A nanobody against a cupin domain protein

The binder covered a surface made mostly of loops, together with a short helical stretch, on a cupin domain-containing protein from Pseudomonadota. All structures here were computed, and each stated effect on binding came from a calculated assessment of the interface, with no experiment behind it.

Target sequence: MSEPASTGSTSAPSAAASRTPGAKRAGPGEHLFELATVNHMLGGPDYSSANGSCVEGDRMIVALMRMPVGTGAEPHSHPNEQWIYLLEGACRATIAGKQLEAKAGSLLYIPADAVHAIKVTSDHDVVFFTVKDASHNLFGIKA

Starting nanobody: QVQLQESGGGLVQAGGSLRLSCAASGNTDILVQMGWYRQAPGKEREFVAAISTGGRTAYADSVKGRFTISRDNAKNTVYLQMNSLKPEDTAVYYCASANFEYWGQGTQVTVSS

Residues are numbered sequentially along each chain, with no antibody numbering scheme. At the outset, the nanobody's Phe100, in CDR3, lay against target residues Thr37 to His40, and its framework residues Tyr37 and Phe47 also met His40. Gln33, in CDR1, rested on the target's Met41 and Leu42 and hydrogen-bonded to the Leu42 backbone. Arg56, in CDR2, reached the target loop around Pro45. Each mutant was compared with the baseline, the best design up to that point.

1. Ser52Ile in CDR2, combined with Phe100Leu in CDR3, lowered predicted affinity. Ser52 had only grazed the target's Leu42 and Pro45, whereas Phe100 had covered Thr37, Val38, Asn39 and His40. The mutant could not be placed reliably on the target. Added bulk at 52 or loss of the ring at 100 might have been responsible, and the starting design remained the baseline.

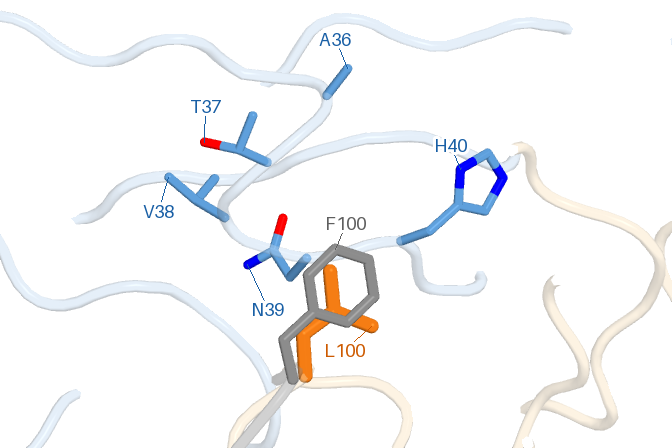
Phe100Leu near target residues Ala36 to His40, with the mutant laid onto the earlier pose, the old side chain gray, the new one orange and the target's residues blue. The close-ups each come from a single predicted structure, whose polar contacts are dashed; only those that persist from model to model count as bonds in the text.

2. Ala98Phe, in CDR3, was predicted to stabilize the complex. Alanine had offered only a backbone hydrogen bond to the target's His40. Phenylalanine kept that bond and added packing against Pro21, Gly22 and Met41, while the binder's Arg56 picked up the target's Ser48. The ring probably covered nonpolar surface that a methyl group could not reach. This mutant became the baseline.

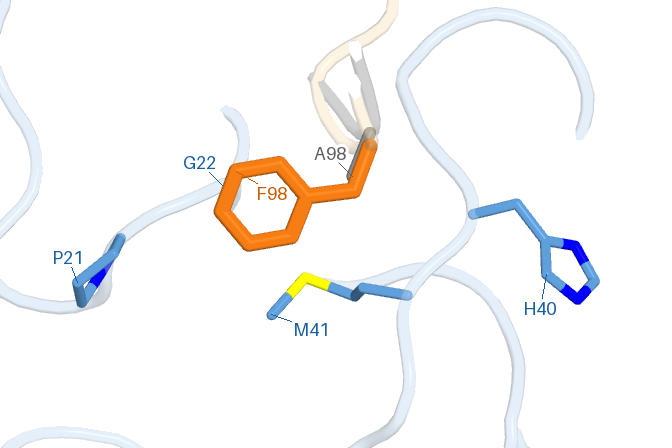
Ala98Phe with the target's Pro21, Gly22, His40 and Met41.

3. With Phe100Leu alone, the nanobody was far less likely to bind, by the model. The phenyl ring had spanned the target's Thr37 to His40, and with leucine no dependable pose emerged. Hydrophobicity was apparently not enough here, and the broad, flat shape of the ring seemed to matter. Phe100 stayed.

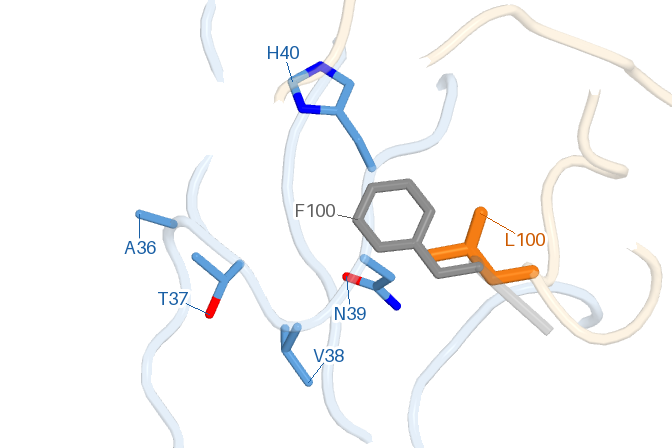
Phe100Leu beside target residues Ala36 to His40.

4. Predicted affinity decreased sharply with Ser52Gly and Thr57Leu, both in CDR2. The original residues had lightly brushed the target's Leu42, and Ser52 also Pro45. The mutant had no trustworthy pose, and such faint contacts did not explain so large a loss. Glycine may have loosened the loop, but the two changes were not separated, and neither was kept.

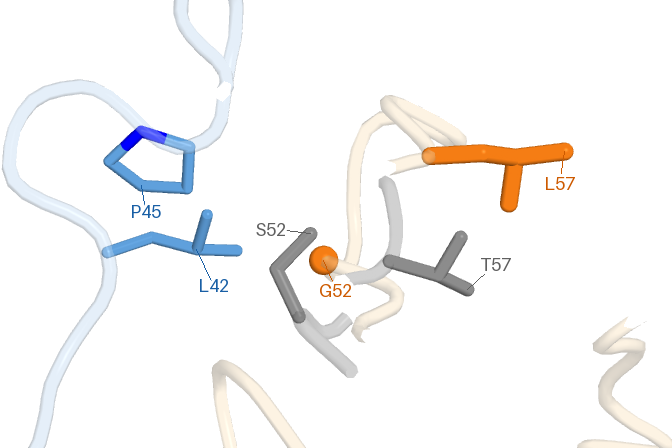
Ser52Gly and Thr57Leu near the target's Leu42 and Pro45.

5. The pairing of Gln33Tyr in CDR1 with Phe98Gln in CDR3 was far inferior by the score. Gln33 had packed against the target's Met41 and Leu42 and bonded to the Leu42 backbone, while Phe98 had covered Pro21, Gly22 and Met41. The model found no convincing placement for the mutant. Trading an amide for a ring at one site and a ring for an amide at the other could have disturbed either, so the baseline held.

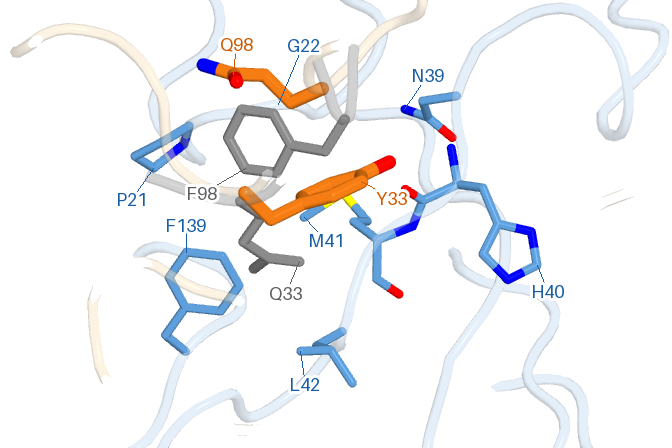
Gln33Tyr and Phe98Gln, laid onto the earlier pose, with target residues including Pro21, Gly22, Met41 and Leu42.

6. Phe98Trp was predicted to destabilize the complex severely. Phenylalanine had fitted against the target's Pro21, Gly22 and Met41, but tryptophan left the binding pose uncertain. Its larger indole may have exceeded the space available, suggesting that aromatic character alone did not suffice. Phe98 was retained.

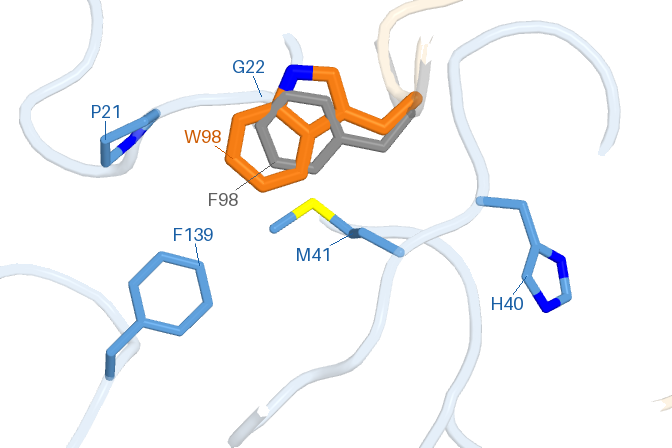
Phe98Trp among the target's Pro21, Gly22, His40, Met41 and Phe139.

7. For Gln33Phe together with Asn99Ala in CDR3, predicted affinity was much lower. Gln33 had engaged the target's Met41 and Leu42, and Asn99 had touched Gly22. No reliable complex was obtained afterward. A phenyl ring cannot supply the hydrogen bonds of an amide, which might have mattered at 33, although the loss of Asn99 could equally have contributed. Both changes were dropped.

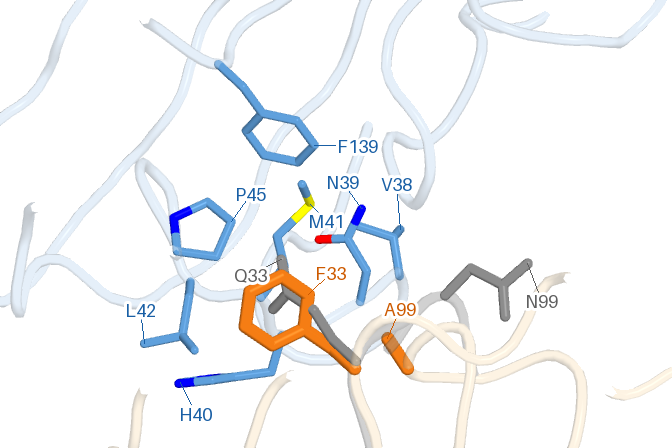
Gln33Phe and Asn99Ala, laid onto the earlier pose, near target residues Val38 to Leu42.

8. Thr57His, in CDR2, made the nanobody more likely to bind, by the model. Threonine and histidine alike made only glancing contact with the target's Leu42, so the contacts left the gain unexplained. His57 joined Phe98 in the baseline.

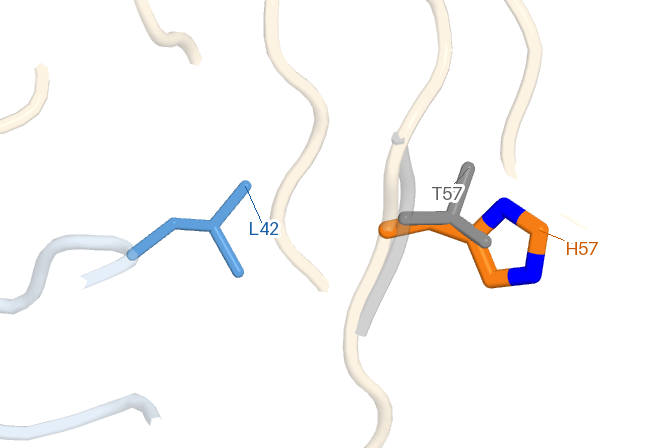
Thr57His next to the target's Leu42.

9. Predicted affinity increased with Ala50Val and Arg56Met, both in CDR2. Ala50 had lacked a steady contact, whereas valine reached the target's Leu42. Arg56 had lain against Pro45, Tyr47 and Ser48, with a hydrogen bond to the Pro45 backbone and a salt bridge to Glu74. Methionine gave up those polar interactions and settled against Pro45, Asp46 and Ser48, and the binder's Ser52 now bonded to the Pro45 backbone. Better nonpolar packing plausibly outweighed the lost salt bridge, though neither change could be credited alone. Both entered the baseline.

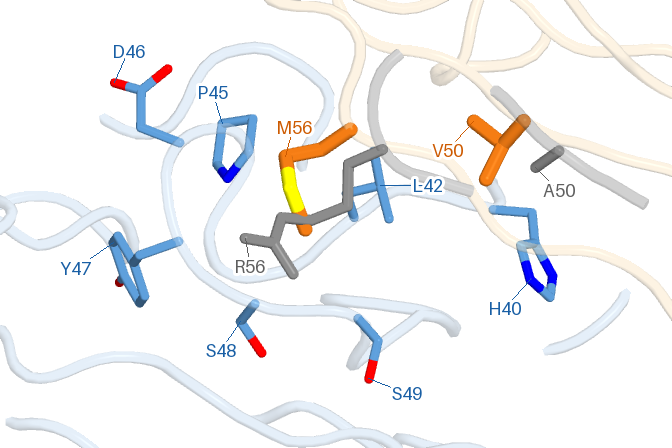
Ala50Val and Arg56Met with the target's His40, Leu42 and Pro45 to Ser49.

10. Val32Lys, in CDR1, left predicted affinity about the same. Neither side chain made a steady contact with the target, so the new positive charge presumably had little to act on. The baseline kept valine.

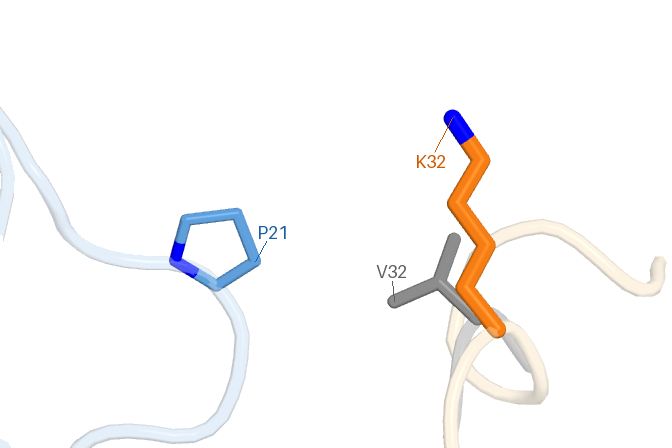
Val32Lys and the target's Pro21.

11. Val50Ile with Phe98Leu was predicted to destabilize the complex greatly. Isoleucine added the target's Met41 to the Leu42 contact. Leucine, however, lost the ring's packing and formed its backbone hydrogen bond with Gly22 instead of His40. The pose shifted: the binder's Val32 and Gln33 gained contact with Pro45, but Gln33 left Met41, Met56 left Asp46 and Phe100 left Thr37. Either change could have driven this rearrangement, and neither was carried forward.

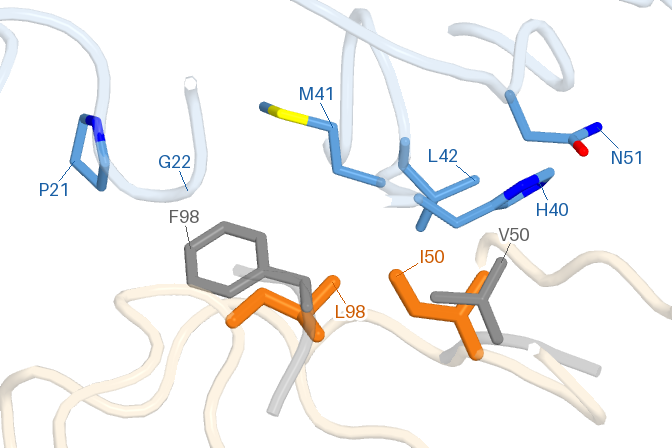
Val50Ile and Phe98Leu with target residues including Pro21, Gly22, His40, Met41 and Leu42.

12. Tyr102Phe, in CDR3, was roughly equal to the baseline by the score. Neither ring touched the target consistently, and the hydroxyl group appeared dispensable. Tyr102 remained.

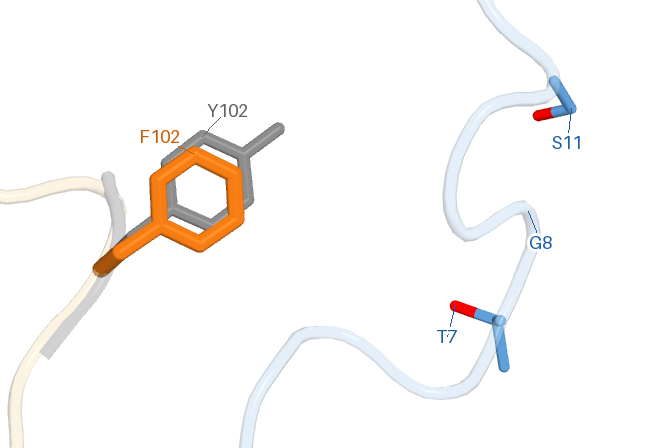
Tyr102Phe with the target's Thr7, Gly8 and Ser11.

13. Phe98Asn brought a large decrease in predicted affinity. Asparagine held on to the target's Pro21 but lost Gly22, Met41 and the backbone bond to His40. The nanobody moved, bringing its Val32 against Pro21, Pro45 and Phe139, while Met56 lost Asp46 and Phe100 lost Thr37. A small polar amide was probably a poor substitute for the ring on this largely nonpolar patch. The baseline was unchanged.

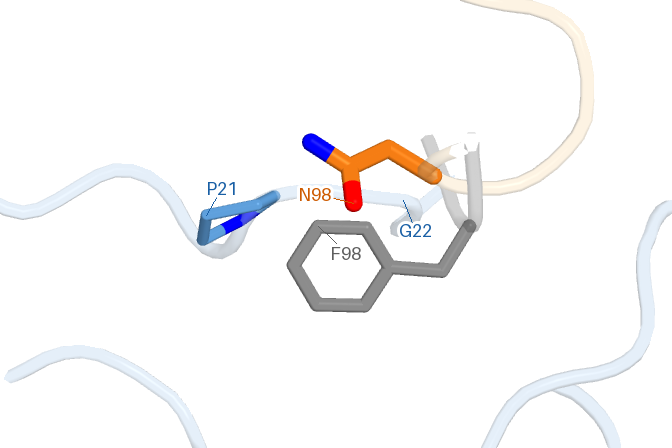
Phe98Asn near the target's Pro21 and Gly22, with the old binder laid onto the new pose.

14. A mutant carrying Glu101Val and Tyr102Ser, both in CDR3, was much less likely to bind, by the model. Neither position had a steady target contact before or after, yet the pose shifted. Phe98 lost the target's Gly22 and its bond to His40, and Phe100 lost Thr37, although the binder's Tyr37 gained a hydrogen bond to the His40 backbone. One or both original residues may have supported the shape of CDR3. The changes were discarded.

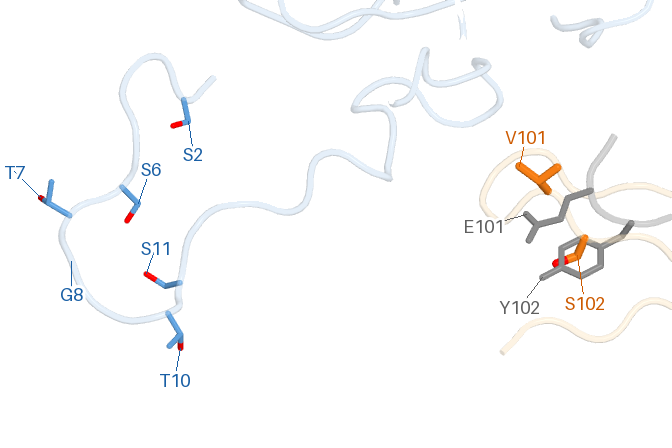
Glu101Val and Tyr102Ser with target residues including Ser6, Thr7, Gly8 and Ser11.

15. Met56Leu with Tyr102Leu gave far lower predicted affinity. Leu56 kept methionine's partners and added the target's Tyr47, while position 102 still had no steady contact. As the pose shifted, Phe98 lost Met41 and its bond to His40, and Phe100 lost Thr37. The resemblance to the previous mutant suggested that a ring at 102 helped to brace CDR3, but an effect of Leu56 could not be excluded. Neither change was adopted.

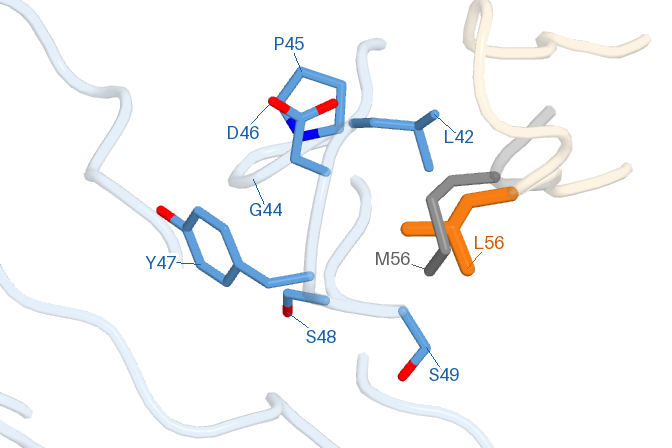
Met56Leu along the target's Leu42 and Gly44 to Ser49.

The best design overall was the ninth mutant, which carried Ala50Val, Arg56Met, Thr57His and Ala98Phe. It was far superior to the starting nanobody by the score, and its interface was predicted with confidence.

Final nanobody: QVQLQESGGGLVQAGGSLRLSCAASGNTDILVQMGWYRQAPGKEREFVAVISTGGMHAYADSVKGRFTISRDNAKNTVYLQMNSLKPEDTAVYYCASFNFEYWGQGTQVTVSS

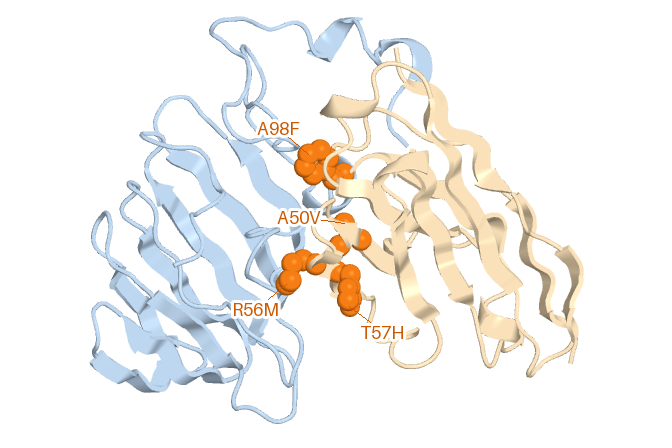
The whole final complex, with the target pale blue, the binder pale orange and the side chains that differ from the start shown as orange spheres.

The predictions favored a binder that enclosed the target's Thr37 to Leu42 stretch, with Phe100 across Thr37 to His40, Tyr37 and Phe47 against His40, and Phe98 on Pro21, Gly22 and Met41 with its backbone bonded to His40. In CDR2 they favored nonpolar Val50 and Met56 as a pair, covering Leu42 and the Pro45 loop, with a small, hydrogen-bonding Ser52 alongside and, for unclear reasons, histidine at 57. Keeping the amide of Gln33 and an aromatic ring at 102 also looked preferable, although the evidence against replacing them came from paired changes. The clearest things to avoid, by the model, were leucine at 100, tryptophan or asparagine at 98, and changes that gained contacts elsewhere while displacing the two CDR3 phenylalanines from their partners.